# Designing a minibinder against a DsrE/DsrF-like protein

The target is a DsrE/DsrF-like family protein from Alkalimonas.

Target sequence: MSYSTLIWLQSSPYNSSAAREALDYILALAAVDCPAQLLLSGPAVCLLQPHADVSAALQLKDCSKLLGLFELYDLPVPLVCQDSLNQYQPEPGQLNQAITLLSKQQITERLARFQHVVTL

Starting binder: SEEEEERILEKAKKALKVKAEIYKGDIEGLIKAAERLIEVIKKHGNFPPDFIDRLIKELKEILKELQ

This is the structural model for those sequences.
Amino acid sequence: MSYSTLIWLQSSPYNSSAAREALDYILALAAVDCPAQLLLSGPAVCLLQPHADVSAALQLKDCSKLLGLFELYDLPVPLVCQDSLNQYQPEPGQLNQAITLLSKQQITERLARFQHVVTL
Amino acid sequence: SEEEEERILEKAKKALKVKAEIYKGDIEGLIKAAERLIEVIKKHGNFPPDFIDRLIKELKEILKELQ
């Protein structure tokens, strides 16, 4: 099924609340039957495999629980920039959730499929 | 329709309750989540004002119970 809205998260989950806000927005859209596709690129890929940091880990645990709700809401698995994952998380095969890896070229092509792209 | 209104209301209430369990004591975060639910429902639906008033009231009741 084609989705009309993409939520593009690019900011570090350690430096801002943008990750929790983006996930909350996606879940709010799902609640009204307007599911959106999540795309992670740049330092946002750290959301998938957070480094150990007690205070930051608490905020990222909220995000991990929110991501866990995607299956319950029949949301698509996140799209993840392969180059970004290689740069920020050297062991991508140890992820806790299903994702779709895209090259930079594939991201450019996929963005054209959406009517609305929200960048965070 | 009244059937769609009830379905959306119940989904919104469930979503806020689930976030309340995740956010645990972050009342400001939960208030923002409730405001976002209302905003999204207003933007993506064509619901009458009395339904929006009911939605606001019921989400406020959930927030009050968590204080």

All structures here, and all judgments of whether binding rises, falls or holds, are computed rather than measured.

## 1. I22S

The starting design is the current lead until a mutant beats it. Its I22, on helix 1, rests against target D62 and K65. What do we expect from I22S?

Prediction: Probably diminished binding. The mutant has no reliable placement on the target. Serine may be too small and polar to replace isoleucine's packing.

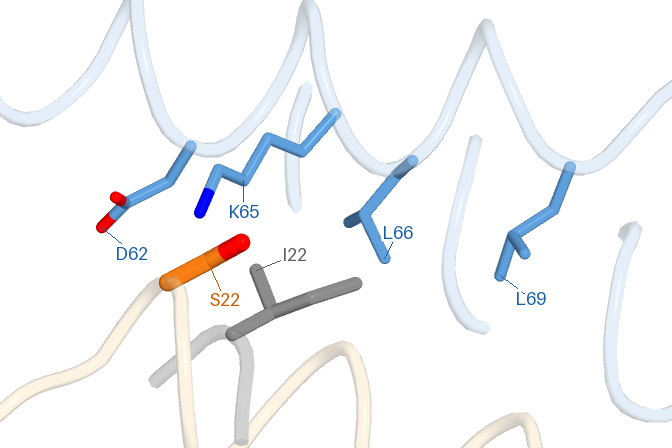
I22S, with the old side chain gray, the new one orange, and target D62, K65, L66 and L69 blue. Throughout, dashed lines are the polar contacts of just the one model drawn; the text goes by what most predictions agree on, which may be fewer bonds.

## 2. I22Q

I22Q puts a longer polar side chain at the same spot beside target D62 and K65. Does it retain, exceed or fall short of the current lead's binding?

Prediction: It falls short, and its contacts are uncertain. Extra length apparently cannot substitute for isoleucine's branched hydrocarbon.

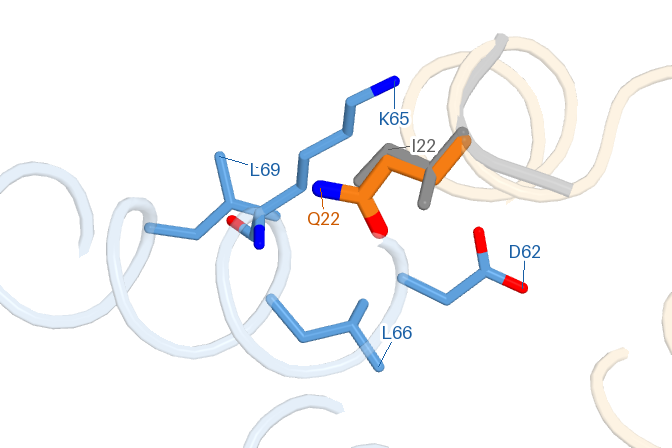
I22Q, laid onto the earlier design's pose, with target D62, K65, L66 and L69.

## 3. K19N

Binder K19, on helix 1, touches target D24 and L27, forming both a salt bridge with D24 and a hydrogen bond to its backbone. Should K19N go forward?

Prediction: Optional; modelled binding seems unaffected, and the current lead keeps K19. Asparagine only grazes D24 and L27, and the binder shifts. Its K11, V18 and I22 gain target A31, Y73 and L60 respectively, while I8 loses target V32 and I22 loses target D62 and K65. The new contacts may offset the losses.

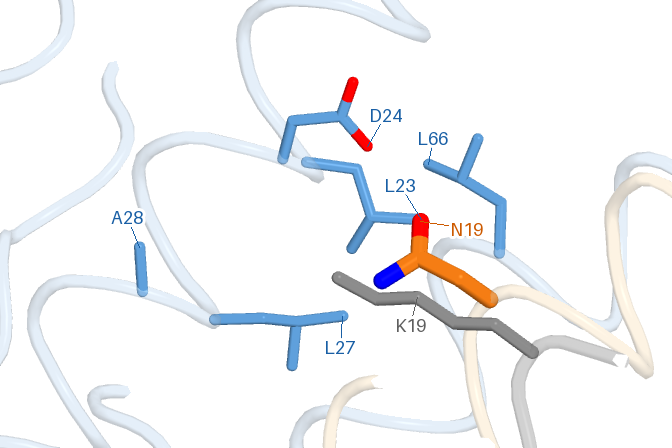
K19N with target D24, L27, A28 and L66.

## 4. D26A and V40L

Binder D26, in a loop, forms a salt bridge with target R20. V40, on binder helix 2, nestles among target Y25, A28, L29 and V32. What is the expected outcome of D26A with V40L?

Prediction: Probably weaker binding, with no dependable bound structure. Alanine cannot pair with R20, and leucine may crowd valine's niche, but we cannot separate the two effects.

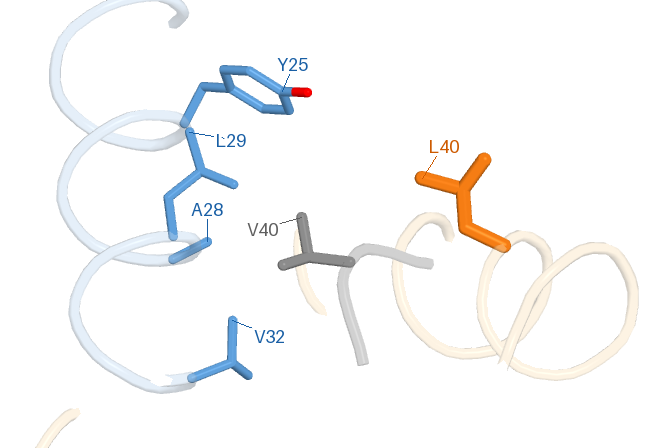
V40L, laid onto the earlier design's pose, with target Y25, A28, L29 and V32.

## 5. K19F

K19F replaces the lysine that engages target D24 and L27 with an aromatic ring. Does this mutant match, beat or trail the current lead?

Prediction: It trails, and where it sits is unclear. Since asparagine is tolerated, lost charge alone is an unlikely explanation. A bulky, nonpolar ring may fit poorly beside the acidic D24.

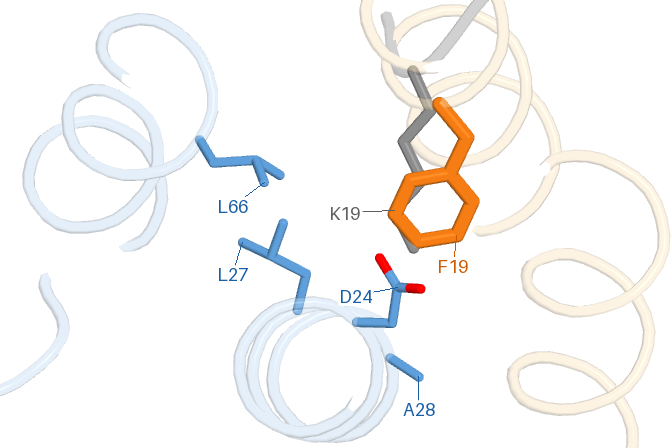
K19F with target D24, L27, A28 and L66.

## 6. K19Y

K19Y swaps the same lysine, the partner of target D24, for a ring bearing a hydroxyl. Should we adopt it?

Prediction: No; it seems to undermine computed binding, and no trustworthy arrangement emerges. The hydroxyl could donate a hydrogen bond, but that apparently does not compensate for the ring's bulk.

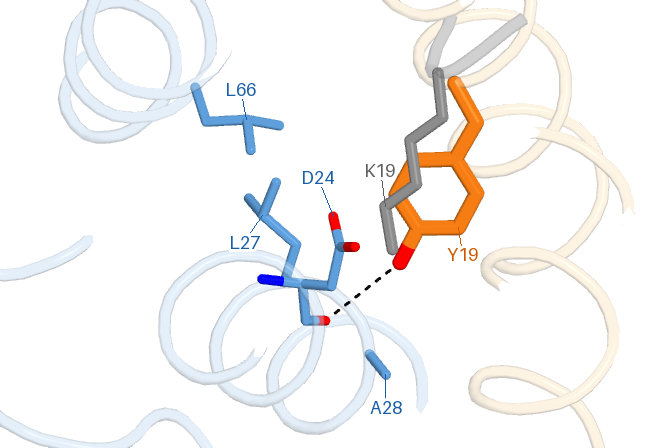
K19Y with target D24, L27, A28 and L66.

## 7. I22L and R36S

Binder I22 contacts target D62 and K65. R36, on binder helix 2, lies against target D24 and Y25, making a salt bridge with D24. What should I22L with R36S do?

Prediction: Probably reduce binding. The new contacts cannot be assigned. Serine lacks arginine's reach and charge, while leucine branches differently from isoleucine, so either could be responsible.

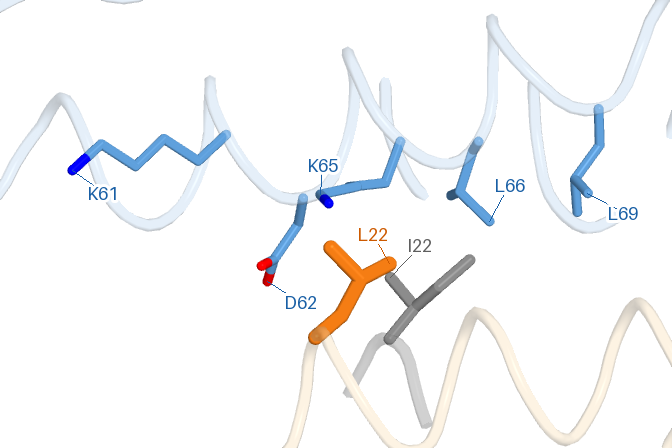
I22L with target K61, D62, K65, L66 and L69.

## 8. Y23L

Binder Y23, on helix 1, leans on target R20 and L66. Does Y23L retain, exceed or fall short of the current lead's binding?

Prediction: It falls short, without a well-defined complex. Leucine is hydrophobic, so the loss suggests that tyrosine's flat ring or its hydroxyl matters here.

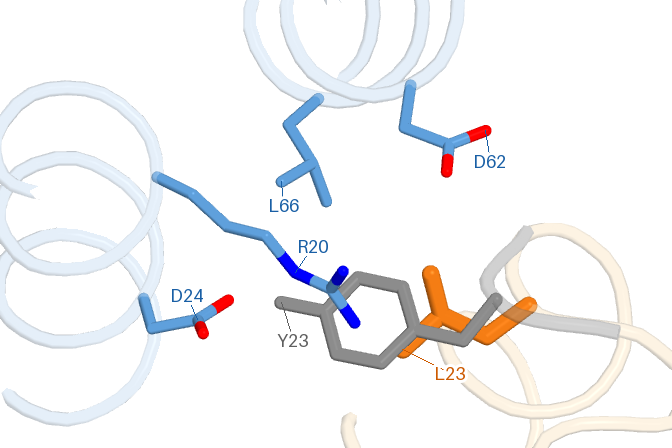
Y23L with target R20, D24, D62 and L66.

## 9. I22F and L37Q

Binder I22 meets target D62 and K65, while L37, on binder helix 2, covers target A28. Do I22F and L37Q belong in the next round?

Prediction: No; the pair is expected to weaken binding, and its placement is unresolved. Phenylalanine may be too large, or glutamine too polar for the methyl group of A28.

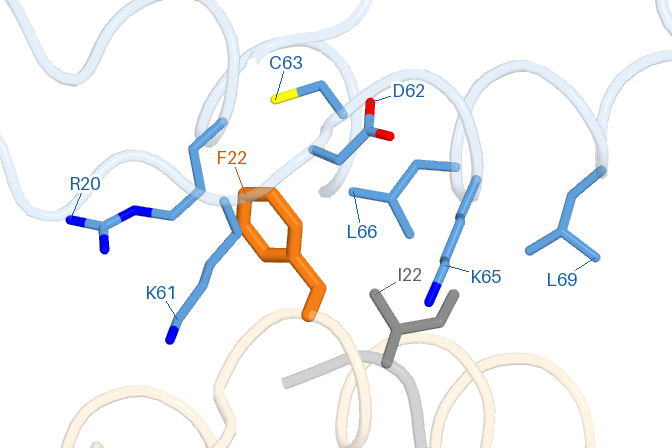
I22F with target residues including D62, K65, L66 and L69.

## 10. I22L

Now take I22L alone, exchanging the isoleucine beside target D62 and K65 for its isomer. What outcome do we expect?

Prediction: Probably diminished binding, again with uncertain geometry. Leucine preserves size and hydrophobicity, so this result, alongside serine and glutamine, suggests that isoleucine's particular shape matters.

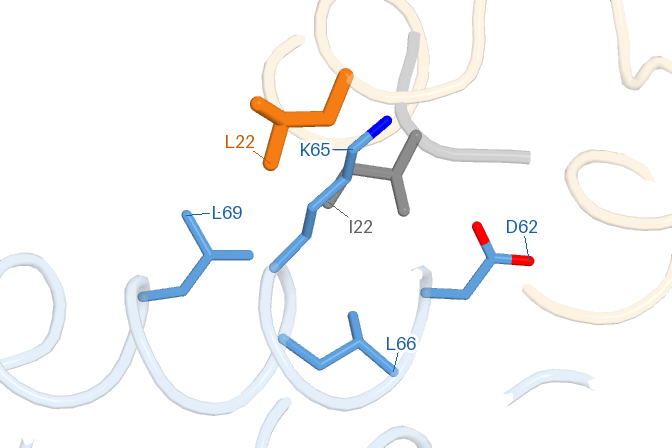
I22L with target D62, K65, L66 and L69.

## 11. V18Q

Binder V18, on helix 1, touches target L69. Does the longer, polar side chain of V18Q leave the mutant level with, above or below the current lead?

Prediction: Above it in computed binding, so this mutant becomes the current lead. Q18 forms a hydrogen bond with target Y73. Glutamine probably helps by reaching a polar partner that valine's short hydrocarbon cannot use.

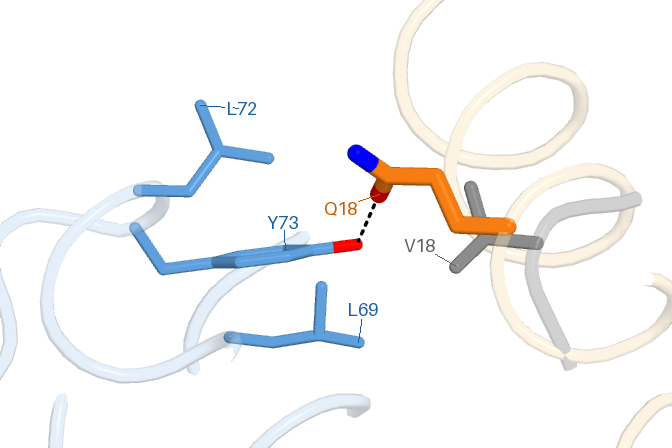
V18Q with target L69, L72 and Y73.

## 12. Q18L and I22M

In the current lead, Q18 bonds to target Y73, and I22 sits against target D62, K65, L66 and L69. Should Q18L and I22M go forward together?

Prediction: No; modelled binding drops sharply, with no credible docking. Leucine cannot make the side-chain hydrogen bond, and flexible methionine may not reproduce isoleucine's fit. Each mutation's share is unknown.

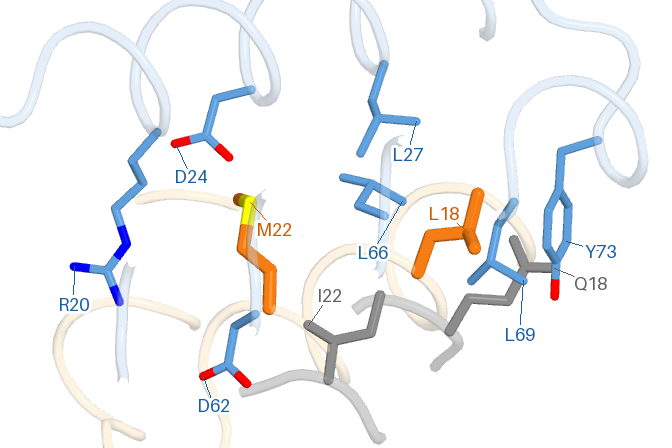
Q18L and I22M with target residues including D62, L66, L69 and Y73.

## 13. Q18K and V40T

Binder Q18 reaches target Y73, and binder V40 fits among target Y25, A28, L29 and V32. What do we expect from Q18K with V40T?

Prediction: Probably much weaker binding, and the interface cannot be read reliably. Lysine may be a poor substitute for the neutral amide, and threonine may bury a hydroxyl in a largely nonpolar patch.

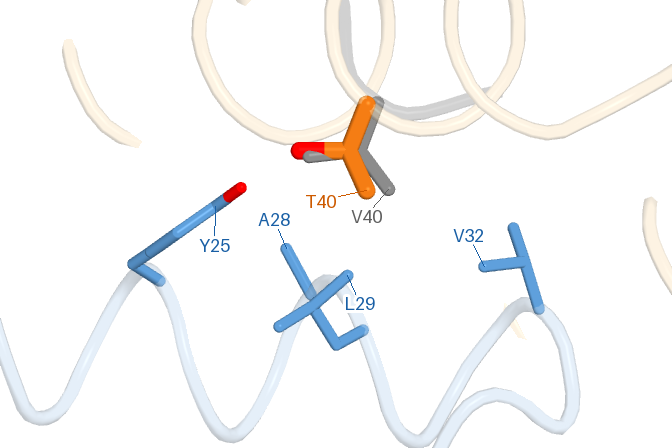
V40T with target Y25, A28, L29 and V32.

## 14. I56T

Binder I56, on helix 3, has no consistent contact with the target. Does I56T retain, exceed or fall short of the current lead's binding?

Prediction: It falls short, and the bound position becomes doubtful. Interface contacts do not explain this. Perhaps isoleucine supports the binder's own helical core.

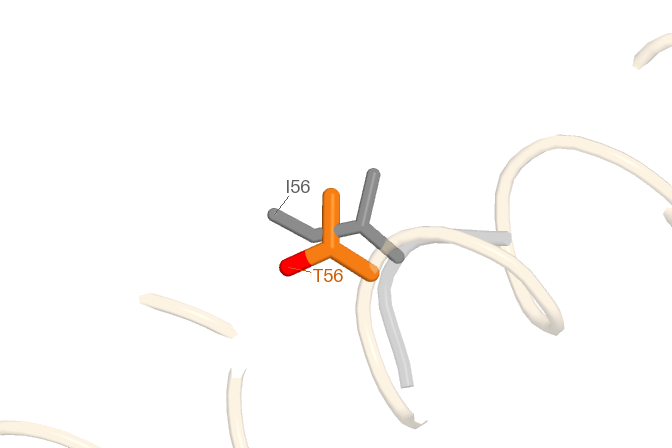
I56T, with no target residue close enough to be drawn.

## 15. K19L and L37H

Binder K19 engages target D24 and L27, and binder L37 rests on target A28. Should we take up K19L with L37H?

Prediction: No; expected binding falls a long way, with no settled complex. Leucine offers D24 no polar partner, and histidine brings a polar ring to a hydrophobic contact. Either or both may hurt.

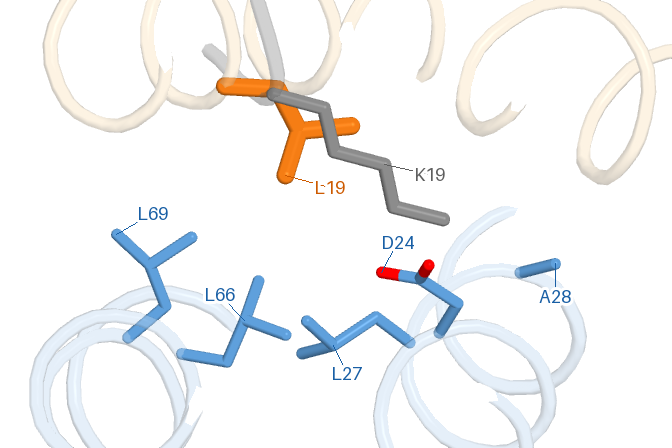
K19L with target D24, L27, A28, L66 and L69.

## 16. K19I and R36H

Binder K19 and R36 both form salt bridges with target D24. What is the likely outcome of K19I with R36H?

Prediction: Probably greatly diminished binding. The modelled contacts are unreliable, but isoleucine is uncharged and histidine mostly neutral, so D24 plausibly ends up without a positive partner.

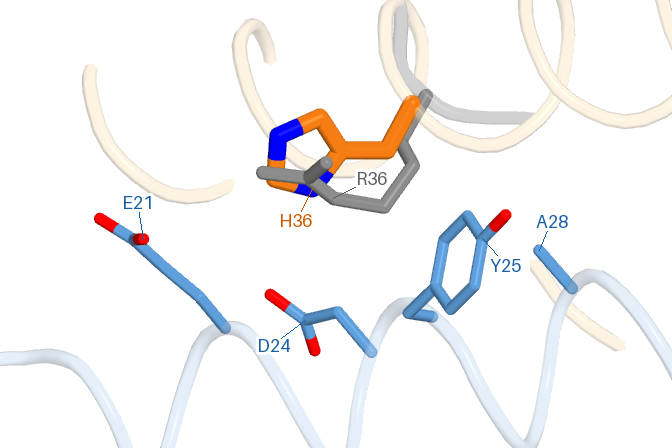
R36H with target E21, D24, Y25 and A28.

## 17. A15L

Binder A15, on helix 1, only brushes target A31 and Y73. Does A15L match, beat or trail the current lead?

Prediction: It beats it by a wide margin and becomes the current lead, retaining V18Q. L15 presses against target L27 and Y73, probably filling space that alanine leaves empty. Elsewhere, binder K11 gains target A31 and binder R36 gains target E21, while binder Y23 and V40 lose target D62 and V32 respectively.

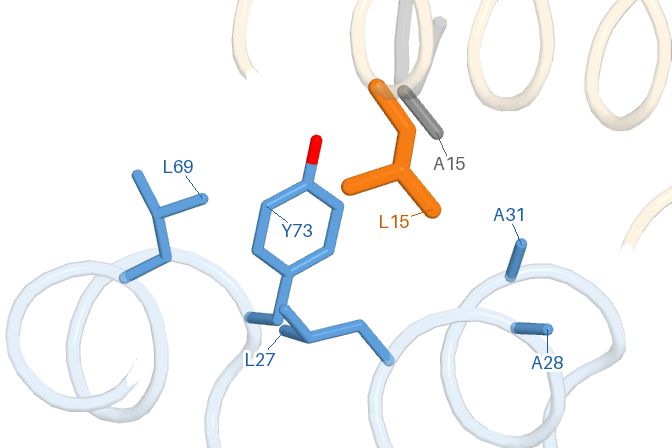
A15L with target L27, A28, A31, L69 and Y73.

## 18. E4Y and I41A

Binder E4, on helix 1, has no lasting target contact, while I41, on binder helix 2, touches target V32. Should E4Y and I41A go forward?

Prediction: Yes; together they seem to boost computed binding, and both join the current lead. Y4 lies against target D33 and hydrogen-bonds to it, while A41 scarcely reaches V32. Binder V40 regains target V32, the backbone of binder L15 hydrogen-bonds to target Y73, and binder R36 loses target E21. Tyrosine may extend the interface and alanine may let it settle, but neither is tested alone.

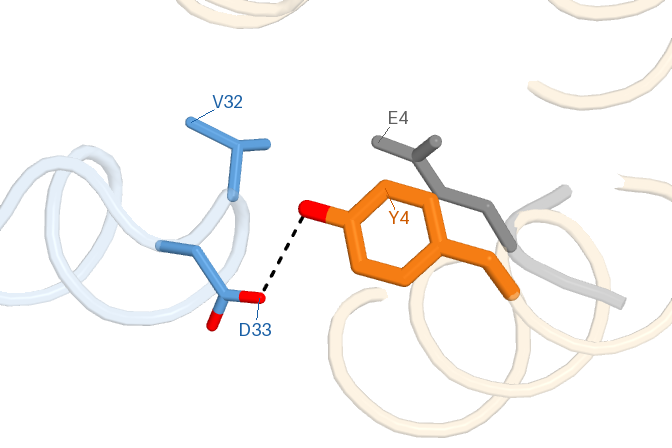
E4Y with target V32 and D33.

## 19. I8Y

Binder I8, on helix 1, contacts target V32. What do we expect from I8Y?

Prediction: Probably diminished binding, so I8 stays. Y8 touches both target A31 and V32, but binder Y4 gives up target D33 for a hydrogen bond to the V32 backbone. Binder L15 also loses its backbone bond to target Y73. The larger ring seems to cost its neighbours more than it adds.

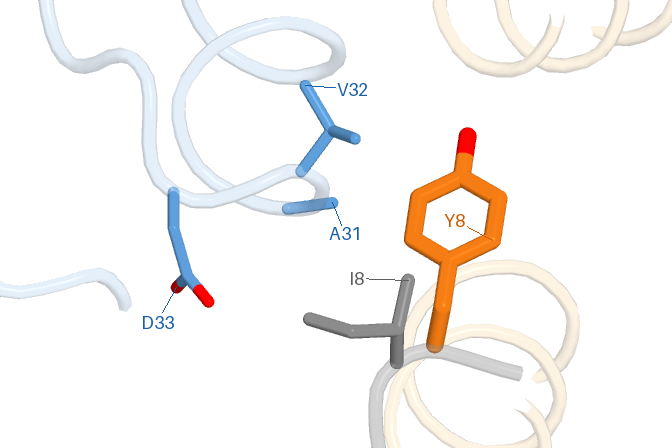
I8Y with target A31, V32 and D33.

## What this target wants from a binder

The best design is mutant 18, carrying E4Y, A15L, V18Q and I41A. It is predicted to bind far better than the start, and its interface is modelled with confidence.

Final binder: SEEYEERILEKAKKLLKQKAEIYKGDIEGLIKAAERLIEVAKKHGNFPPDFIDRLIKELKEILKELQ

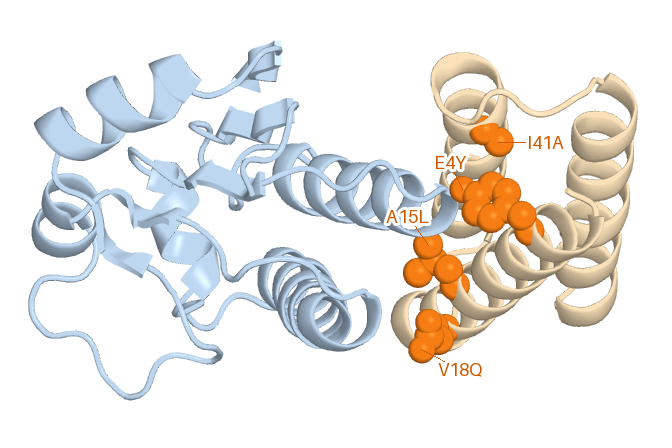
The whole final complex, with the target pale blue, the binder pale orange and side chains that differ from the start as orange spheres.

On binder helix 1, the predictions favor leucine at 15 against target L27 and Y73, and glutamine at 18 to hydrogen-bond with Y73. They prefer isoleucine at 22 against target D62, K65, L66 and L69, and tyrosine at 23 against target R20 and L66. On helix 2, nonpolar L37 and V40 cover the patch around target A28, although both are changed only in pairs.

Around this packing, the favored design complements the target's charges. Binder K19 and R36 meet target D24, binder D26 meets target R20, and binder K11 and Y4 meet target D33. Y4 is supported only in combination with I41A, and asparagine at 19 is tolerated in the starting design.

The predictions argue against aromatic rings at binder position 19, tyrosine at 8, leucine at 23, and even a conservative replacement of I22. They also discourage removing both positive partners of target D24, or making binder I56 polar merely because it lies outside the interface.